The target is an HNH endonuclease from Bacillota, or possibly one domain of it.

Target sequence: MLKKVSIKTKKEDIVDYWFTNIDESDFSVDASEALERCWRCGYKRKLQRCHIIPDSLGGKDEPSNYVLLCERCHIDNPNVNDTEIMWDWLKAYKVSIYDTFWSIQGIQEYKRIYGKSINEEFIERNVKEEDIGVFKNMLKSELDKTSWHYGHPYLNVATIAALYRMTLKKWDELMRSKVNL

Starting minibinder: SRLVAVRMAYALSLEIKRAAARRNGFADIAAFDEFLSRRERRFDDRLDDPGELDPYERRVHRELLRALDQ

Modelled complex:
Amino acid sequence: MLKKVSIKTKKEDIVDYWFTNIDESDFSVDASEALERCWRCGYKRKLQRCHIIPDSLGGKDEPSNYVLLCERCHIDNPNVNDTEIMWDWLKAYKVSIYDTFWSIQGIQEYKRIYGKSINEEFIERNVKEEDIGVFKNMLKSELDKTSWHYGHPYLNVATIAALYRMTLKKWDELMRSKVNL
Amino acid sequence: SRLVAVRMAYALSLEIKRAAARRNGFADIAAFDEFLSRRERRFDDRLDDPGELDPYERRVHRELLRALDQ
Repeated sequence: MLKKVSIKTKKEDIVDYWFTNIDESDFSVDASEALERCWRCGYKRKLQRCHIIPDSLGGKDEPSNYVLLCERCHIDNPNVNDTEIMWDWLKAYKVSIYDTFWSIQGIQEYKRIYGKSINEEFIERNVKEEDIGVFKNMLKSELDKTSWHYGHPYLNVATIAALYRMTLKKWDELMRSKVNL
Repeated sequence: SRLVAVRMAYALSLEIKRAAARRNGFADIAAFDEFLSRRERRFDDRLDDPGELDPYERRVHRELLRALDQ
């Protein structure tokens, strides 16, 4: 190939650079999964090379100026001329367990909206271990009543919080009907 | 109590994952569903005694507890 490849950074080079220079324990992914999983949410997704310092602010096309994020997380990344802030953001959003990020965000969104955690809601209702099957079935039914944004292969955080709320409301309706019988 | 709430949140999150997989037409939907069911049963079997959880499962247990308390 006659053309120099000096201006286009490969995903493999980004992973190799960073996973010899950072402490993996601070982040959602480890080196073995970093080509396949978003560095913020940890989900297996198509990854984008995301500038740490944007081109418009003088960012260079080199491995040290990229992280790998899915489209969903890339929309939210910091776009500033300060390299530390990307890492502050990724550390703050670390999850230890793959495939839990968006469920956790939904739980946190519930608390933001309703002022109580889901845990508090369950405790107040004296929910017991044998009730888990009932709750699973109610949530499955409420999922059928959701609408998903066109072109988005995921349930957004506000809808996840709403599902928890709708399920709690169904539980309360069930408990009221038992008392009235 | 708190352990029941953790179990509930985990079980419900898996149902959301199943629904997403179904909606997106994953080719291996049955295998994915079996994988999630195995992890749910393993998590439930060890929830009362985290000391028997392997390192990965212990991290799940701690992370879900932390998220529920925030």

Every structure and every statement about binding here comes from a computed prediction, not from a measurement.

With L12→E/E15→D, the binder may well bind the target less avidly, by the model's estimate. In the first helix, one swap turns a hydrophobic leucine into an acid and the other shortens an existing acid. Neither the starting design nor this variant settles into a reliable pose, so contacts cannot explain the drop. The starting design remains the best design so far.

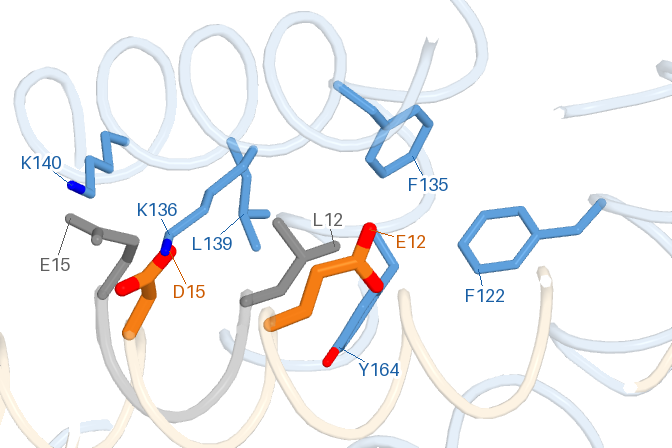
L12→E/E15→D near target F135, K136, L139 and K140, with old side chains in gray, new ones in orange and target residues in blue. Dashes in these pictures mark polar contacts in a single prediction; some don't hold up in repeat predictions, and the text doesn't count them.

The model says M8→L/R59→L weakens the interface with the target. A flexible methionine in the first helix becomes a branched leucine, and an arginine in the third helix gives way to an uncharged side chain. The binder's placement is again uncertain before and after, leaving no contact to blame. Both swaps are dropped.

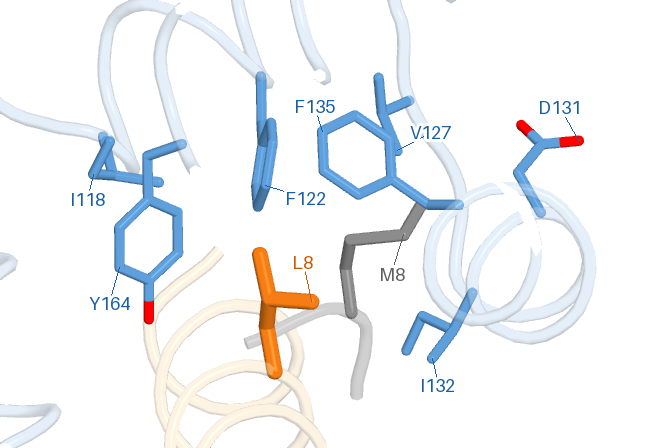
M8→L amid target F122, V127, I132 and F135.

Due to S13→T/N24→E, the predicted interaction is reinforced. The binder now takes up a definite position, in which its first helix hydrogen-bonds to target S103 through T13 and rests against target P153 through E24. Threonine keeps serine's hydroxyl and adds a methyl group, while glutamate reaches farther than asparagine. Either could help seat the helix, and since they arrive together, neither can be singled out. This variant becomes the best design so far.

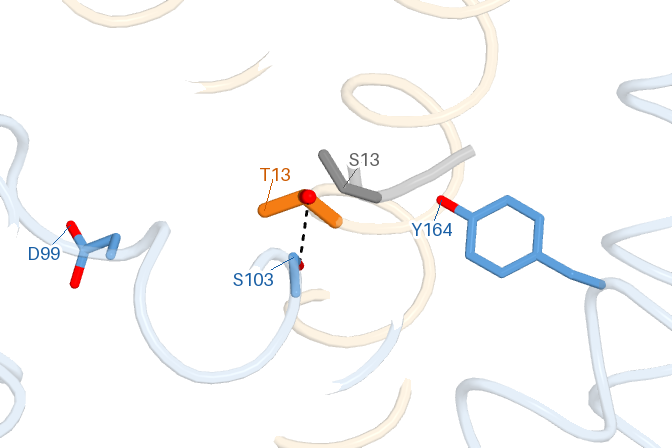
S13→T with target D99, S103 and Y164.

The D44→Q/A67→G variant looks like a worse binder than the best design so far, according to the prediction. Binder D44, in a loop, forms a salt bridge with target K136, whereas the neutral glutamine finds no lasting partner. In the third helix, A67 lies against target I104 and I107, but glycine only grazes I107. Elsewhere, binder M8 and K17 pick up packing and binder S1 loses it. Glycine removes a methyl from a hydrophobic contact and tends to loosen helices, which may explain the decline, though the lost charge could contribute. The variant is discarded.

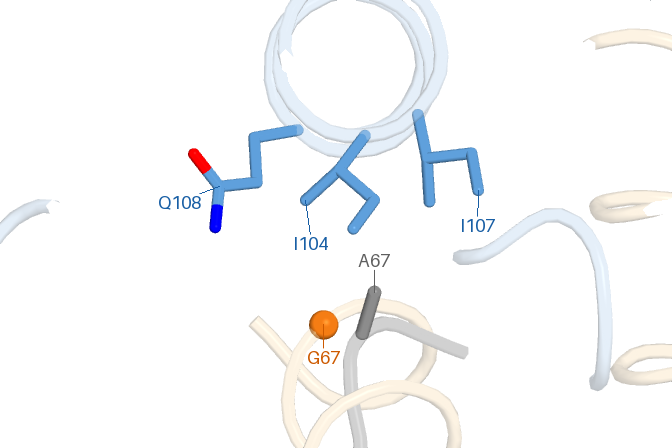
A67→G opposite target I104, I107 and Q108.

With L12→F/Y56→F, the binder is expected to bind the target much as before. Binder F12 keeps the leucine's contacts with target L139 and Y164 and extends to T167. In the third helix, position 56 leans on target I97 with or without its hydroxyl. Binder I16 gains a contact with target L163, while the salt bridge from binder D44 disappears. Position 12 seems to have room for a larger hydrophobic group, but with no net gain, neither swap is kept.

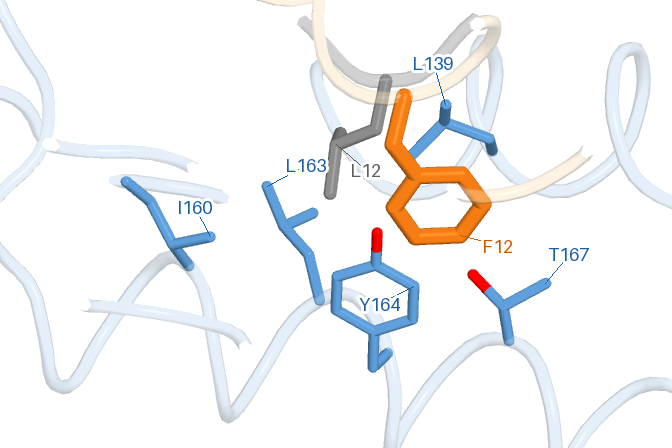
L12→F among target L139, L163, Y164 and T167.

The model says E15→W/D44→Q leaves the interface about as strong as it was. Binder E15 packs against target K140 and pairs with its charge. Tryptophan gives up that pairing but spreads over target K136, L139, K140 and L143, while binder Q44 only brushes K136. Binder L3 and K17 gain packing, and A5 and A11 lose some. Lysine stems are hydrophobic, so covering them and the nearby leucines plausibly offsets the lost salt bridges. The best design so far is unchanged.

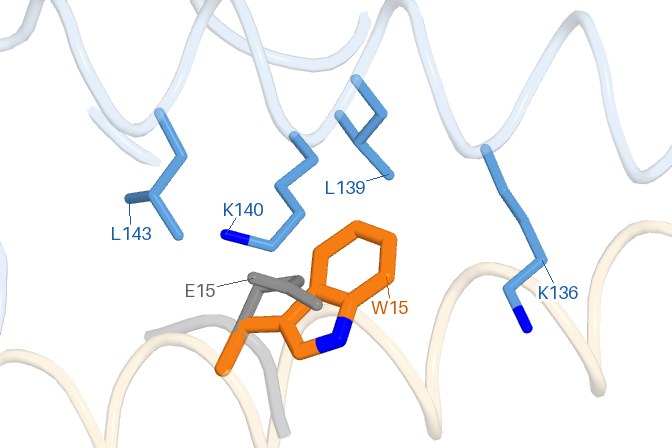
E15→W alongside target K136, L139, K140 and L143.

Due to L12→K/K17→Y, the modelled interaction is severely undermined. Beforehand, binder L12 nestles against target L139 and Y164, and binder K17 makes a salt bridge with target D99. Afterwards, the model cannot place the binder with confidence. A charge forced into a hydrophobic contact is a likely cause, although the swap at 17 may share the blame. Neither goes forward.

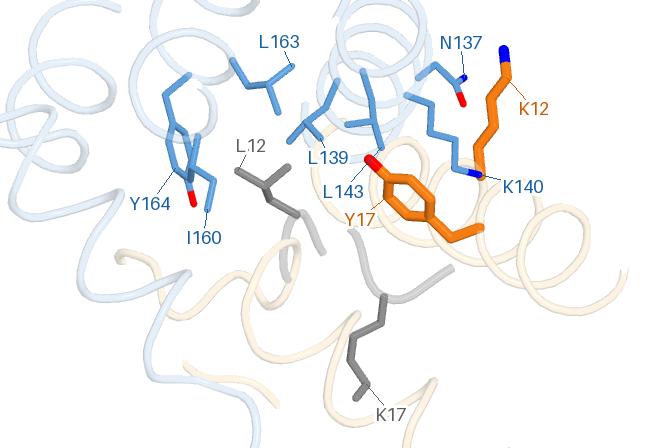
L12→K/K17→Y laid onto the earlier design's pose, with target L139, I160, L163 and Y164.

The A19→H/A20→V variant looks, in the model, like a poorer binder than the best design so far. Both alanines belong to the first helix and sit against target W148. With the larger side chains, no dependable pose remains. Alanine lets a helix approach an aromatic ring closely, so one or both replacements may crowd this spot. The alanines stay.

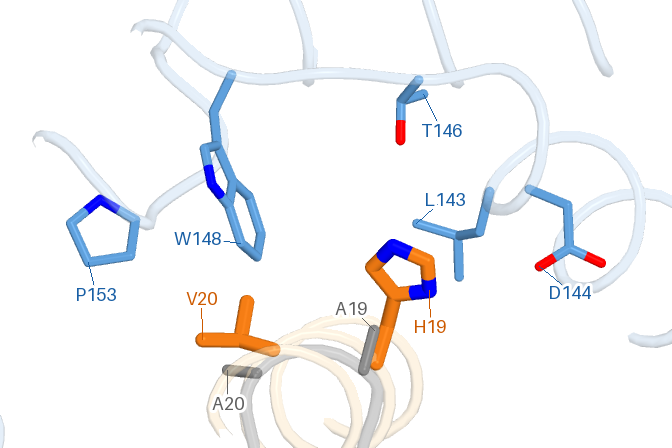
A19→H/A20→V near target L143, T146, W148 and P153.

With E15→P, the binder is predicted to bind the target far less avidly. The packing and salt bridge between binder E15 and target K140 go, along with any well-defined pose. Tryptophan was tolerated here without that salt bridge, so the backbone is the likelier problem. Proline cannot donate a helical hydrogen bond and probably distorts the first helix, which carries much of the interface. The swap is rejected.

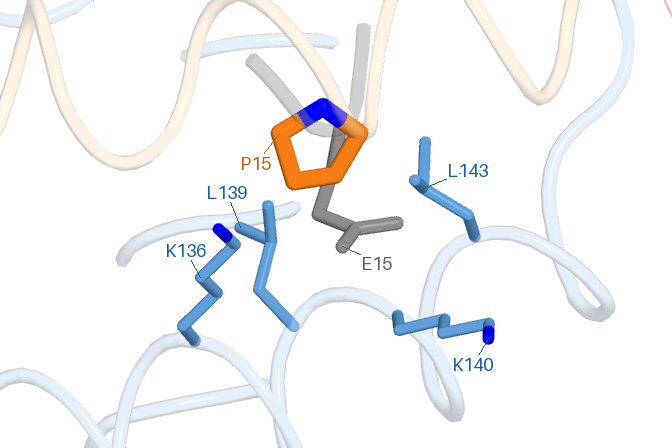
E15→P facing target K136, L139, K140 and L143.

The model says A5→L/E40→R greatly weakens the interface. Binder A5, early in the first helix, fits against target N119 and F122, and binder E40, in the second helix, forms a salt bridge with target K136. The variant has no trustworthy placement. Leucine may be too large for the alanine's space, and arginine could turn attraction to the lysine into repulsion, but the effects cannot be separated. Both swaps are abandoned.

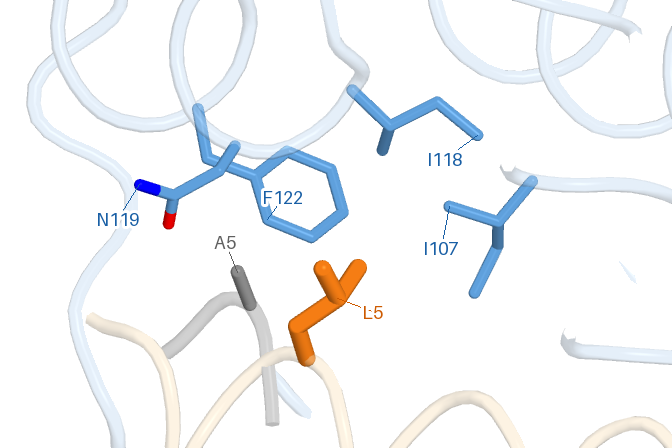
A5→L beside target I107, I118, N119 and F122.

Due to E63→M, the computed interaction is strengthened. In the third helix, binder E63 touches target S96 and hydrogen-bonds to both its side chain and its backbone. Methionine instead lies against target I97, T100 and I104. The predicted gain comes despite losing those hydrogen bonds and the salt bridge from binder K17 to target D99. As the only swap, M63 earns the credit, probably because a flexible, nonpolar chain suits this isoleucine-lined surface better than an acid. It joins the best design so far.

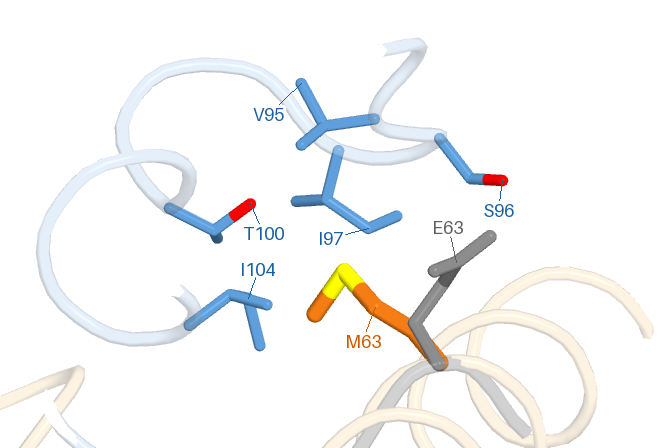
E63→M with target S96, I97, T100 and I104.

The L3→R/D44→F variant looks like a much worse binder than the best design so far, as modelled. Binder L3, near the start of the first helix, only skims target E129, and binder D44 pairs with target K136. Arginine might seem a natural partner for E129, yet the variant has no convincing pose. Earlier variants lost the D44 salt bridge at no net cost, so the contacts do not explain a fall this large. The swaps are set aside.

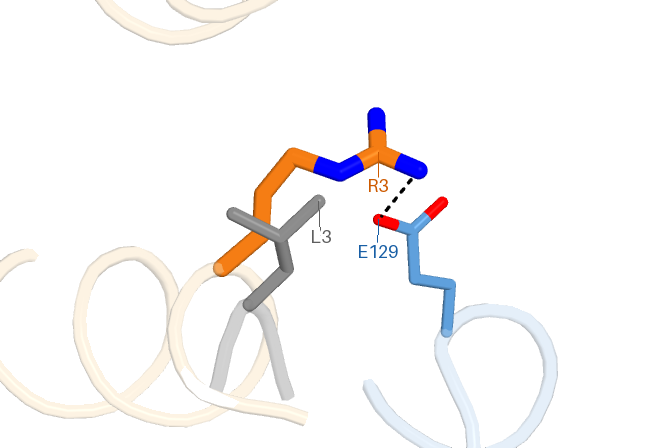
L3→R near target E129.

With K17→F/F26→K, the prediction is that the binder may well bind the target more avidly. Binder K17 rests on target D99, whereas F17 packs against target T100, S103 and I104. In a loop, binder F26 has no consistent partner, but K26 reaches target D99 and forms a salt bridge, despite the like charge of target R37 nearby. The pair seems to put a ring on a largely nonpolar patch while supplying the acid with a new lysine.

The pose also shifts. Binder R2 and A5 meet target I123 and binder M8 meets target V127, while binder A5, A11 and L12 leave target N119, K136 and Y164, respectively. The gain cannot be assigned to one swap, and both are carried forward.

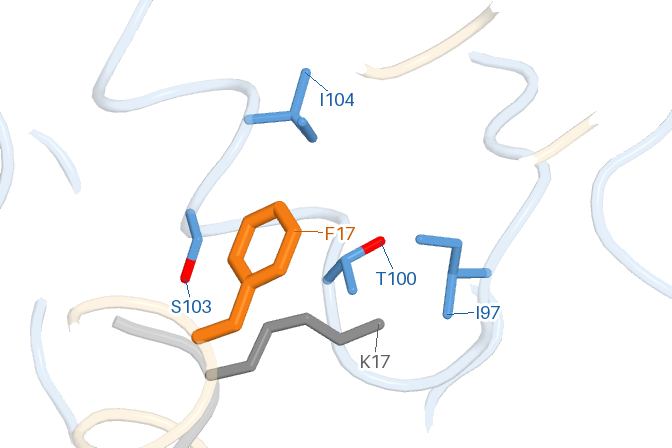
K17→F, with the old binder laid onto the new pose, by target I97, T100, S103 and I104.

The model says V4→I/V60→L strengthens the interface. Each swap adds a carbon to a hydrophobic side chain without changing its partners. Binder I4, in the first helix, still lies along target V127, K128 and E129, and binder L60, in the third, still touches target I97. Nearby, binder Y56 gains packing on I97, and binder R59 meets target S96 and hydrogen-bonds to its backbone. A snugger fit is a reasonable inference, though it could come from either swap. Both enter the best design so far.

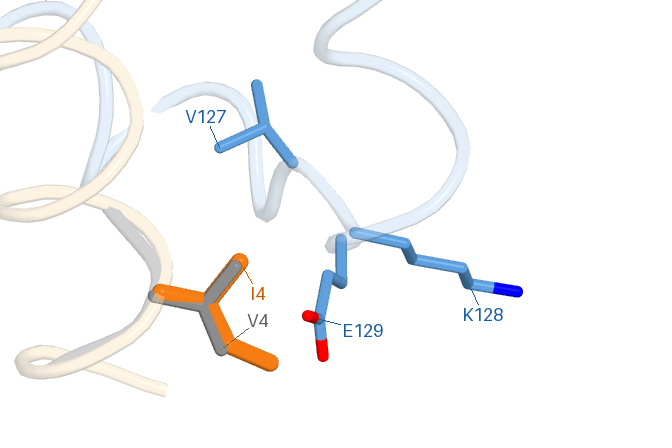
V4→I along target V127, K128 and E129.

Due to L12→K/D69→E, the predicted interaction is badly undermined. Binder L12 now sits among target F122, F135, K136 and L139, while binder D69, at the end of the third helix, has only glancing contact with target S117 and N119. The variant loses its defined pose. The swap at 69 is conservative and peripheral, so suspicion falls on burying a lysine, although that swap is never tested alone. Neither is kept.

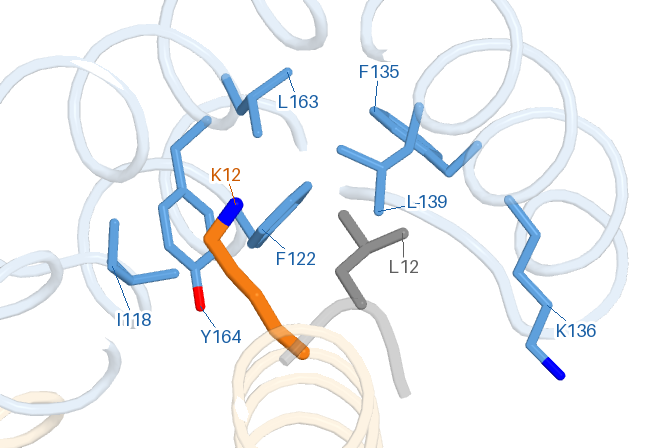
L12→K laid onto the earlier design's pose, among target F122, F135, K136 and L139.

The best design overall carries V4→I/S13→T/K17→F/N24→E/F26→K/V60→L/E63→M. It has a confidently modelled interface and is predicted to bind far better than the starting design.

Final minibinder: SRLIAVRMAYALTLEIFRAAARREGKADIAAFDEFLSRRERRFDDRLDDPGELDPYERRLHRMLLRALDQ

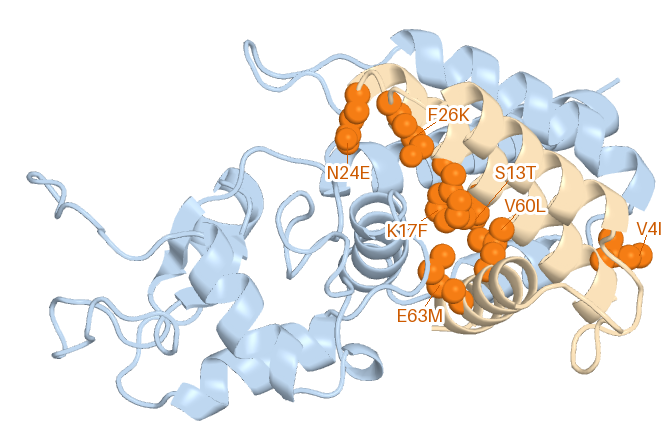
The final complex, with the target in pale blue, the binder in pale orange and side chains that differ from the start as orange spheres.

The predictions favor an unbroken first helix with a hydrophobic face. Binder I4, M8, L12 and I16 cover a target surface that includes F122, V127, I132, F135, L139 and I160. Position 12 appears to need a nonpolar side chain, as every variant with a charge there fares worse. A second patch, at target I97, T100, I104 and I107, suits binder F17, L60, M63 and A67, with the clearest evidence for methionine over glutamate at 63.

Polar groups complete the modelled interface. Binder R7, E24, K26 and E40 pair with target E129, R45, D99 and K136, respectively. Binder T13 and R23 hydrogen-bond to target Y164 and T146, and binder Y56 and R59 to the backbone of target Y98 and S96. The predictions argue against proline at binder position 15. More tentatively, because these swaps come in pairs, they disfavor larger side chains at 5, 19 and 20, a positive charge at 40 and glycine at 67.